Designing a minibinder against a UbiC transcription regulator-associated domain

An aspartate offers its negative charge from an exposed strand of the target, the UbiC transcription regulator-associated domain-containing protein of Polynucleobacter aenigmaticus. A 66-residue minibinder lies along that strand. All structures here are computed, and each gain or loss in binding is a model's prediction, never a measurement.

Target sequence: MAWYCVVKAHQRQVISRQKVRRFTQSFNSPIDILSYPRNTYRENIVEEFIELDKPLSEMIGGAVGSSWYHIGGIRKQRDTEQVIAWTDIYILPQFASLTSEPEHSQVMVFEQIEKKYGTRIDRAEVDVYAVGAPAHIAKKLQLKPHDPCLVIVRRYFDDQDKLFEITFTYHPENKYTYKMEFKSGSGN

Starting binder: MIKLRIRMRRISPNEWILRVTLMKLEWSEDSGKYEVVSSITNLLEVVEDEDGDWTVTLLGVTVEVK

This is the structural model for those sequences.
């Protein structure tokens, strides 16, 4: 469904001349931008405490030597079991016990953090860009090194502006389309 | 490298501001990482009000989406 912006007319009609790129995602709240479709789930392969070295500290922004909890795994489509992406999730270590909950990999980690610990997202950043698959990611996704991937990085900040979760998700070029669509009147 | 950055900030329990920036990055030998060399900040801004109406600003031109 194409989404068309209508300029609010005051004393004259103004219609946008721009045919800009449309972000398409059907959702009831902007928070859905931070999620994956409900017909997908994560299969965890890695669950471990880590200490940040310099490269990882620069990548996620925490101090060198600080402790984080790393969840790494494959995102799959439920109906087909098709592999969609590899994701690396880093959360503050106090949230690591969420992995002891039954079916924790069936929901988004940030949702579990909010539900179980009461931490609320106050701010988020999502970066979308293309890379050639890093060798270790290519191995996980059965790609050749440098095969094109869409990377989505999501950073989640609490009301003290503290980063509590960051995710790096690598999608082979033909497995996922990142769309955002803002529908007029979907909640009205 | 071209990167799209979406920034979201909560303004109330059920209301968000979303801003989109388009960035160009180039590898820097001095820092050993990619650095932003140009950007279009606030390429798109979406604000949802308490009535469920949306205000969209594109490159400084504001429109209302119903």
């Amino acid at each position: 469904m194409a989404w068309y912006c209508v300029v609010k007319a005051h004393q004259r009609q103004v219609i946008s001349r721009q045919k800009v790129r449309r972000f398409t995602q059907s959702f009831n709240s902007p928070i859905d931008i931070l999620s994956y479709p409900r017909n997908t789930y994560r299969e965890n392969i890695v669950e471990e405490f880590i200490e940040l070295d310099k490269p990882l500290s620069e990548m996620i922004g925490g101090a060198v030597g600080s402790s984080w909890y790393h969840i790494g795994g494959i995102r799959k489509q439920r109906d087909t079991e098709q592999v969609i992406a590899w994701t690396d999730i880093y959360i503050l270590p106090q949230f690591a016990s969420l992995t002891s909950e039954p079916e924790h990999s069936q929901v988004m980690v940030f949702e579990q953090i909010e539900k179980k610990y009461g931490t609320r997202i106050d701010r988020a950043e999502v970066d979308v860009y293309a890379v050639g698959a890093p060798a270790h990611i290519a191995k996980k996704l059965q790609l050749k090194p440098h095969d094109p991937c869409l990377v989505i990085v999501r950073r989640y900040f609490d009301d003290q502006d503290k980063l509590f979760e960051i995710t790096f998700t690598y999608h082979p070029e033909n497995k996922y389309t990142y769309k955002m669509e803002f529908k007029s009147g979907s909640g009205n | 490298m071209i990167k799209l950055r979406i920034r979201m900030r909560r303004i109330s329990p059920n209301e968000w501001i979303l801003r989109v920036t388009l960035m160009k990055l180039e590898w820097s030998e001095d820092s050993g990482k990619y650095e932003v060399v140009s950007s279009i900040t606030n390429l798109l801004e979406v604000v949802e009000d308490e009535d469920g109406d949306w205000t969209v600003t594109l490159l400084g031109v504001t429109v209302e989406v119903k």

The binder's first strand pairs through backbone hydrogen bonds with the target's Asp122, Ala124, Val126 and Val128. Binder Lys3, Arg5, Arg7 and Arg9 face the target's acidic Asp127, Glu125 and Asp122, while binder Met8, Trp16 and Leu18 cover a hydrophobic helical patch spanning target Pro30 to Leu34. Each trial alters the incumbent, the best design so far, and is compared with it.

Trial 1. What happens with Asp51Pro in a loop and Glu64Val in the fourth strand?

Result: Predicted binding holds level. Neither position touches the target steadily before or after, so the charges removed seem to contribute little. Elsewhere, binder Ile6 loses its packing against target Val126, and binder Trp54 against target Phe182. The starting design remains the incumbent.

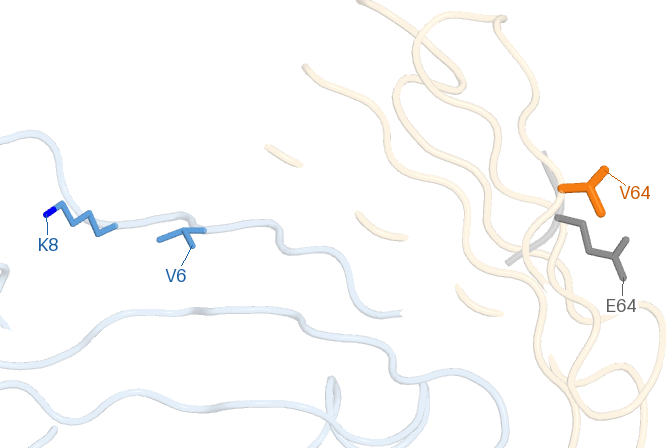
Glu64Val beside target Val6 and Lys8, with the old side chain gray, the new one orange and target residues blue, as in all close-ups. Dashes in these pictures mark polar contacts in a single prediction; the text counts only contacts that most of the models share.

Trial 2. How does the binder fare with Arg7Met and Trp54Met?

Result: The pair is predicted to leave binding about the same and is dropped. Met7 gives up arginine's salt bridge to target Glu125, and Met54 only grazes the target's Phe182, where tryptophan rested. A new hydrogen bond from binder Glu48 to target Ser29 may offset these losses.

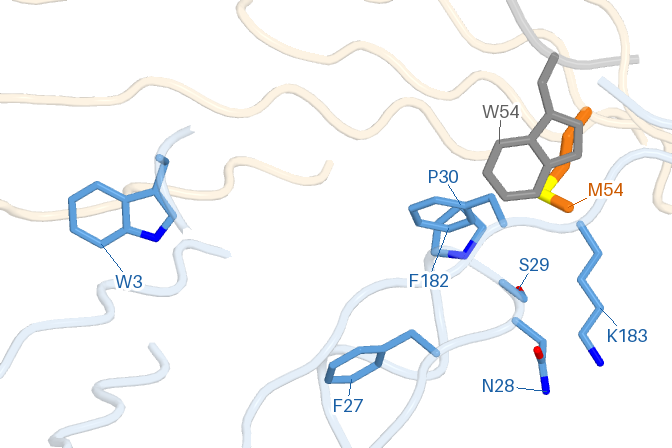
Trp54Met with target residues including Asn28, Pro30 and Phe182.

Trial 3. What do Glu64Gly and Val65Ile do near the end of the chain?

Result: No appreciable difference in binding is predicted. Position 64 still has no steady partner, and Ile65 lacks valine's contact with target Ser184, which suggests that this contact is dispensable. Neither change is kept.

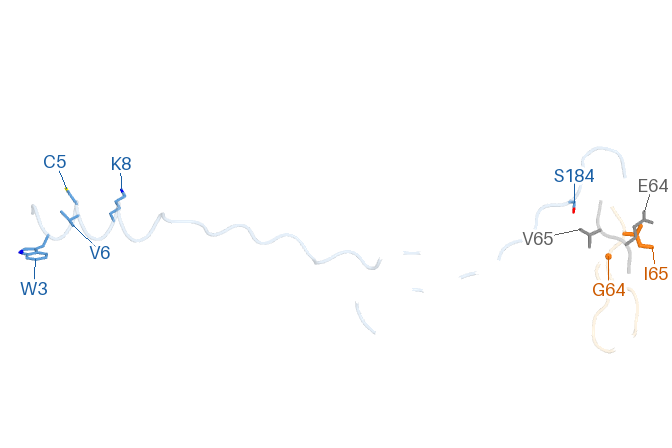
Val65Ile and Glu64Gly with target Trp3, Cys5, Val6, Lys8 and Ser184.

Trial 4. What follows from two loop changes, Pro13Asp and Asp51Asn?

Result: Together they are predicted to strengthen binding. Pro13 has no steady partner, whereas Asp13 forms a salt bridge with target Arg120, a positive charge at one end of the paired strand. Position 51 stays out of contact. The bridge is the likelier explanation, although neither change is tested alone. Both enter the incumbent.

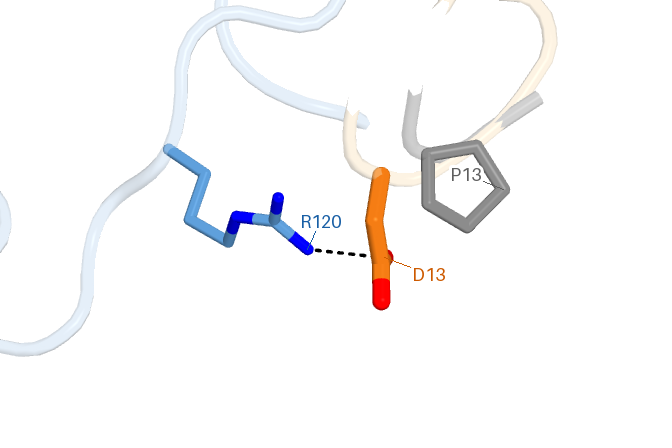
Pro13Asp with target Arg120.

Trial 5. What is the effect of Thr21Ser and Val56Ala, in the second and fourth strands?

Result: Modelled binding stays much as it is. In the incumbent neither position holds a steady target contact, and the smaller side chains make none either. The binder shifts its pose, but the changes are not adopted.

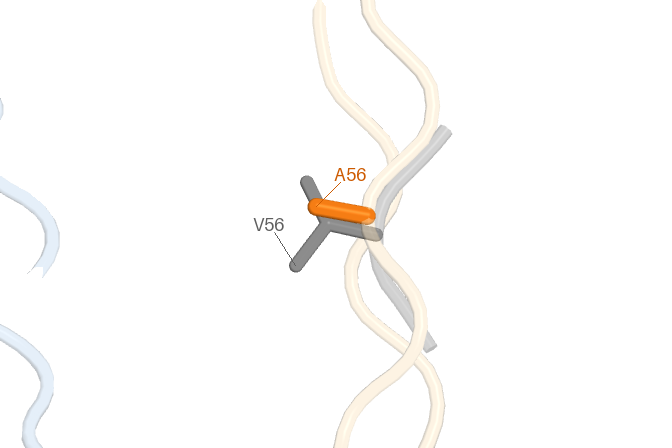
Val56Ala, with no target residue near enough to draw.

Trial 6. What about Asp30Glu, in a binder loop?

Result: The prediction is essentially unchanged, so Asp30 stays. Glutamate carries the same charge on a longer arm, and neither residue finds a lasting partner on the target, although the pose moves.

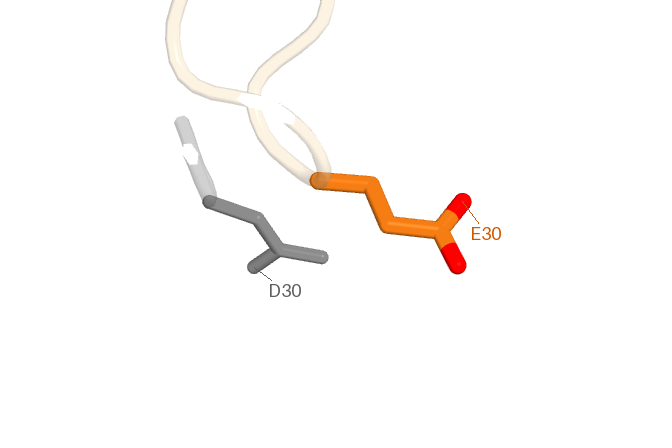
Asp30Glu, with no target residue close enough to show.

Trial 7. How do Arg5Gln and Ile6Thr affect the first strand?

Result: They are predicted to weaken binding greatly and are discarded. Gln5 replaces the salt bridge to target Asp127 with a hydrogen bond. Thr6 keeps the backbone bond to target Val126 but loses isoleucine's packing against it, and the pose shifts. A polar hydroxyl probably suits that hydrophobic spot poorly, though the blame cannot be divided between the changes.

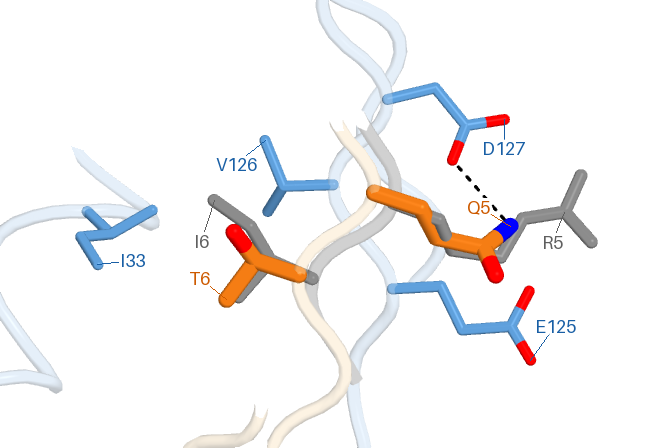
Ile6Thr and Arg5Gln with target Ile33, Glu125, Val126 and Asp127.

Trial 8. What comes of Arg5Ser with Asp13Ala?

Result: Weaker binding is predicted, and the incumbent stands. Ser5 hydrogen-bonds to target Asp127 in place of the salt bridge, while Ala13 merely brushes target Arg120. The outcome fits a useful role for Asp13, but the loss of positive charge at position 5 could also contribute.

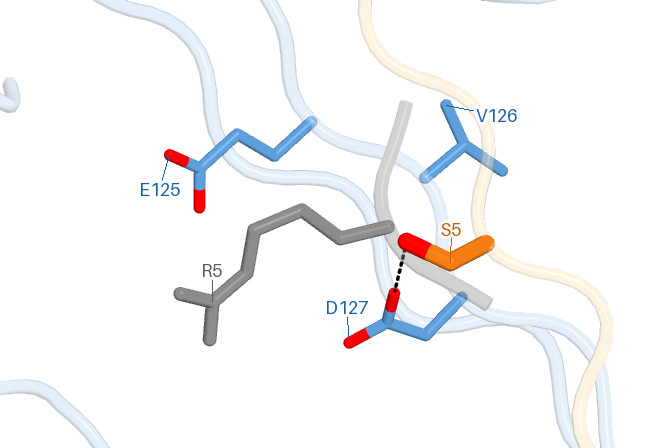
Arg5Ser with target Glu125, Val126 and Asp127.

Trial 9. What happens with Met8Val in the first strand and Trp16Arg in the second?

Result: Predicted binding falls sharply, and neither is kept. Met8 reaches target Pro30 and Leu34, whereas the shorter Val8 retains the backbone bond to target Ala124 but packs against Ile33 instead. Trp16 covers target Pro30, Ile31 and Ile121, while Arg16 makes no steady contact. The pose moves, and binder Leu18 leaves target Ile33. Together the changes probably uncover too much hydrophobic surface.

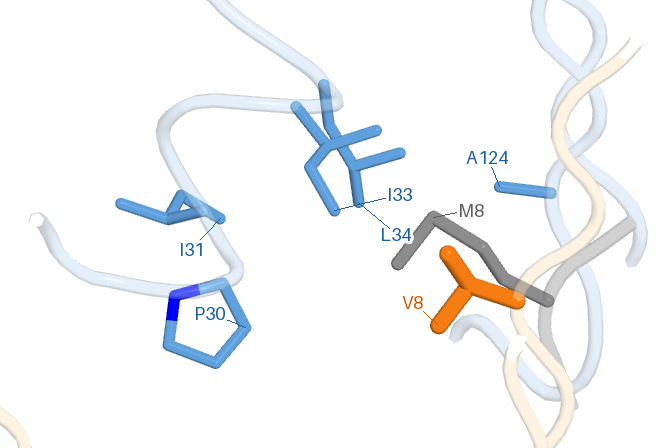
Met8Val with target Pro30, Ile31, Ile33, Leu34 and Ala124.

Trial 10. What do Arg9Gln and Glu48Ala do in the first and third strands?

Result: Binding is expected to be about equal, and the incumbent is retained. Arg9 forms a salt bridge with target Asp122 but also lies against the like-charged Arg123. Gln9 hydrogen-bonds to Asp122, including its backbone, so it may give up attraction and repulsion in similar measure. Position 48 only skims target Pro30 either way.

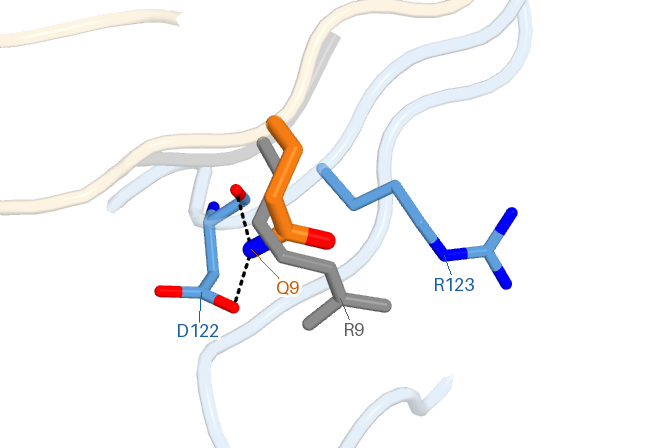
Arg9Gln with target Asp122 and Arg123.

Trial 11. How does the design respond to Arg7Ile and Asp13Glu?

Result: This pair is predicted to weaken binding and is set aside. Ile7 rests on target Arg123 and cannot replace arginine's salt bridge to Glu125. Glu13 preserves the bridge to target Arg120, so position 7 is the more obvious suspect, though the longer acid may play a part in the shifted pose.

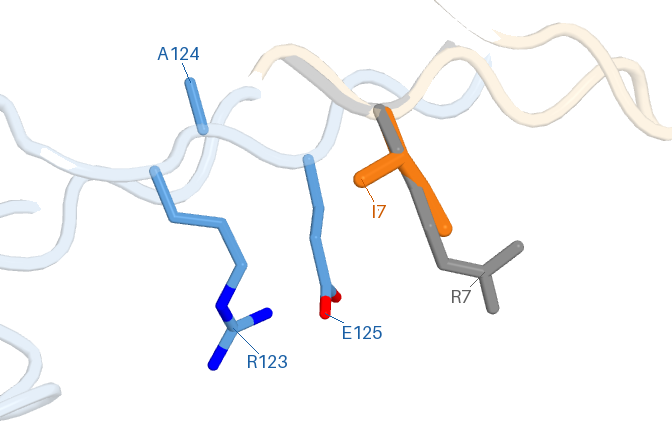
Arg7Ile with target Arg123, Ala124 and Glu125.

Trial 12. What does Ile11Met do late in the first strand?

Result: It makes no real difference to predicted binding, and Ile11 remains. Neither hydrophobic side chain engages the target steadily, even though this strand carries much of the interface.

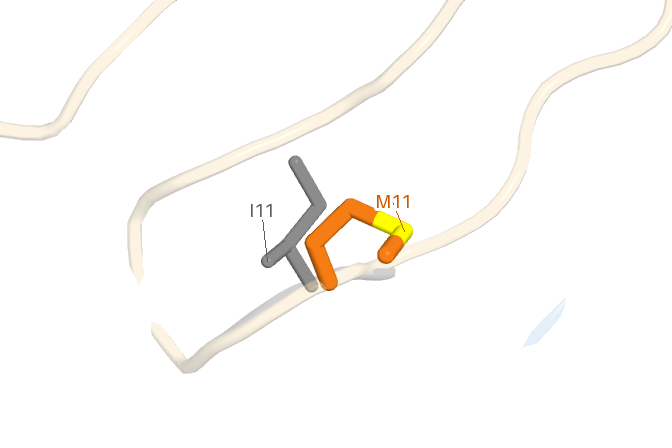
Ile11Met, with no target residue within drawing range.

Trial 13. What is the effect of Arg7Leu alone?

Result: The model predicts weaker binding, so Arg7 stays. Leucine lies against target Glu125 but cannot pair with its charge. This isolates a cost at position 7 and suggests that arginine suits the acidic surface better. The charge is not always decisive, however: Met7 is tolerated in trial 2, with a different background and a companion change.

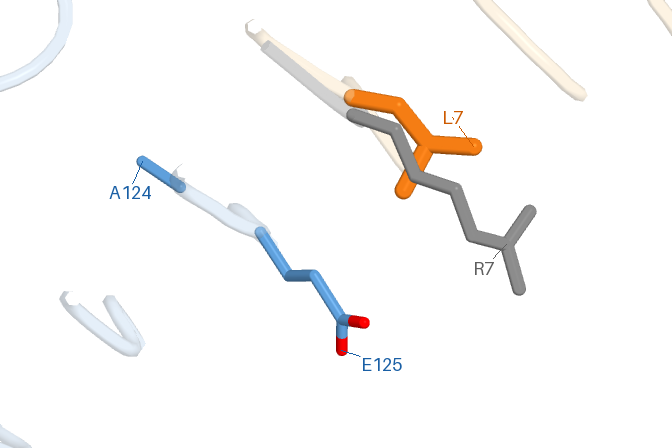
Arg7Leu with target Ala124 and Glu125.

Trial 14. What follows from Leu4Val and Leu18Glu, in the first and second strands?

Result: A large drop in binding is predicted, and both are rejected. In the incumbent, Leu4 makes a backbone bond to target Val128, and Leu18 touches target Pro30 and Ile33. The variant cannot be placed reliably, so its contacts are unknown. A charge beside the hydrophobic patch is a plausible cause, but Val4 may share responsibility.

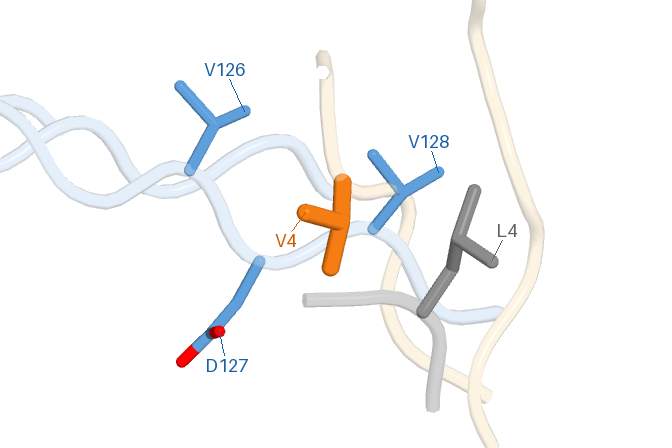
Leu4Val, with the variant laid onto the incumbent's pose, beside target Val126, Asp127 and Val128.

Trial 15. What does Arg5Lys do by itself?

Result: It is predicted to strengthen binding greatly and joins the incumbent. Arg5 bridges to target Asp127 but sits near the like-charged Arg155. Lys5 does neither, making only glancing contact with target Val126 and Asp127. As the pose shifts, binder Arg7 takes over the bridge to Asp127 and hydrogen-bonds to the backbone of Val126. Binder Leu4 gains packing against target Val128, while binder Leu18 loses target Ile33. The gain probably comes from this rearrangement, since lysine itself touches so little.

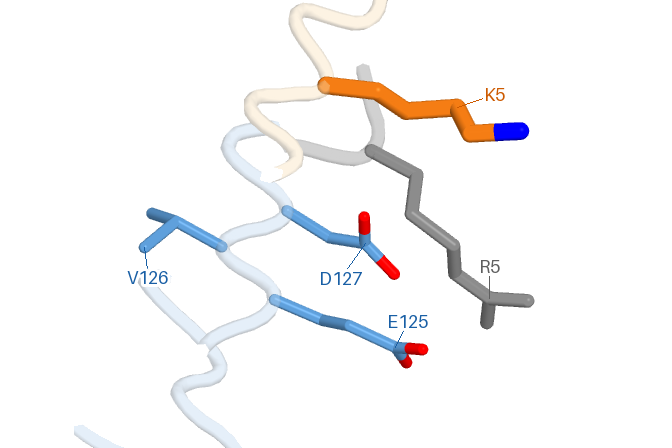
Arg5Lys with target Glu125, Val126 and Asp127.

The best design overall carries Arg5Lys, Pro13Asp and Asp51Asn. It is predicted to bind far more strongly than the start, with a confidently modelled interface.

Final binder: MIKLKIRMRRISDNEWILRVTLMKLEWSEDSGKYEVVSSITNLLEVVEDENGDWTVTLLGVTVEVK

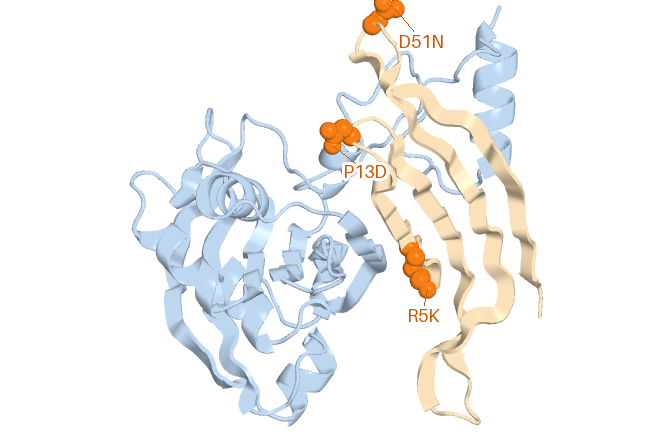
The final complex, with the target pale blue, the binder pale orange and side chains that differ from the start as orange spheres.

For this target, the predictions favor a paired strand, with binder positions 4, 6, 8 and 10 making backbone bonds to target Val128, Val126, Ala124 and Asp122. They favor hydrophobic side chains around it: Leu4 against target Val128, Ile6 near target Val126 and Met180, and the long Met8 and broad Trp16 over the helical patch. Variants that combine smaller, polar or charged replacements at these positions or at Leu18 fare badly, although the individual costs are unresolved.

Among the charges, the predictions favor arginine at binder position 7 facing target Glu125 and Asp127, lysine over arginine at position 5, and aspartate at position 13 opposite target Arg120. Branched hydrophobic residues are best avoided at position 7, and glutamine and serine at position 5 appear only in variants predicted to bind more weakly. Position 9 accepts glutamine, while the changes tried at binder positions 11, 21, 30, 64 and 65 make little predicted difference.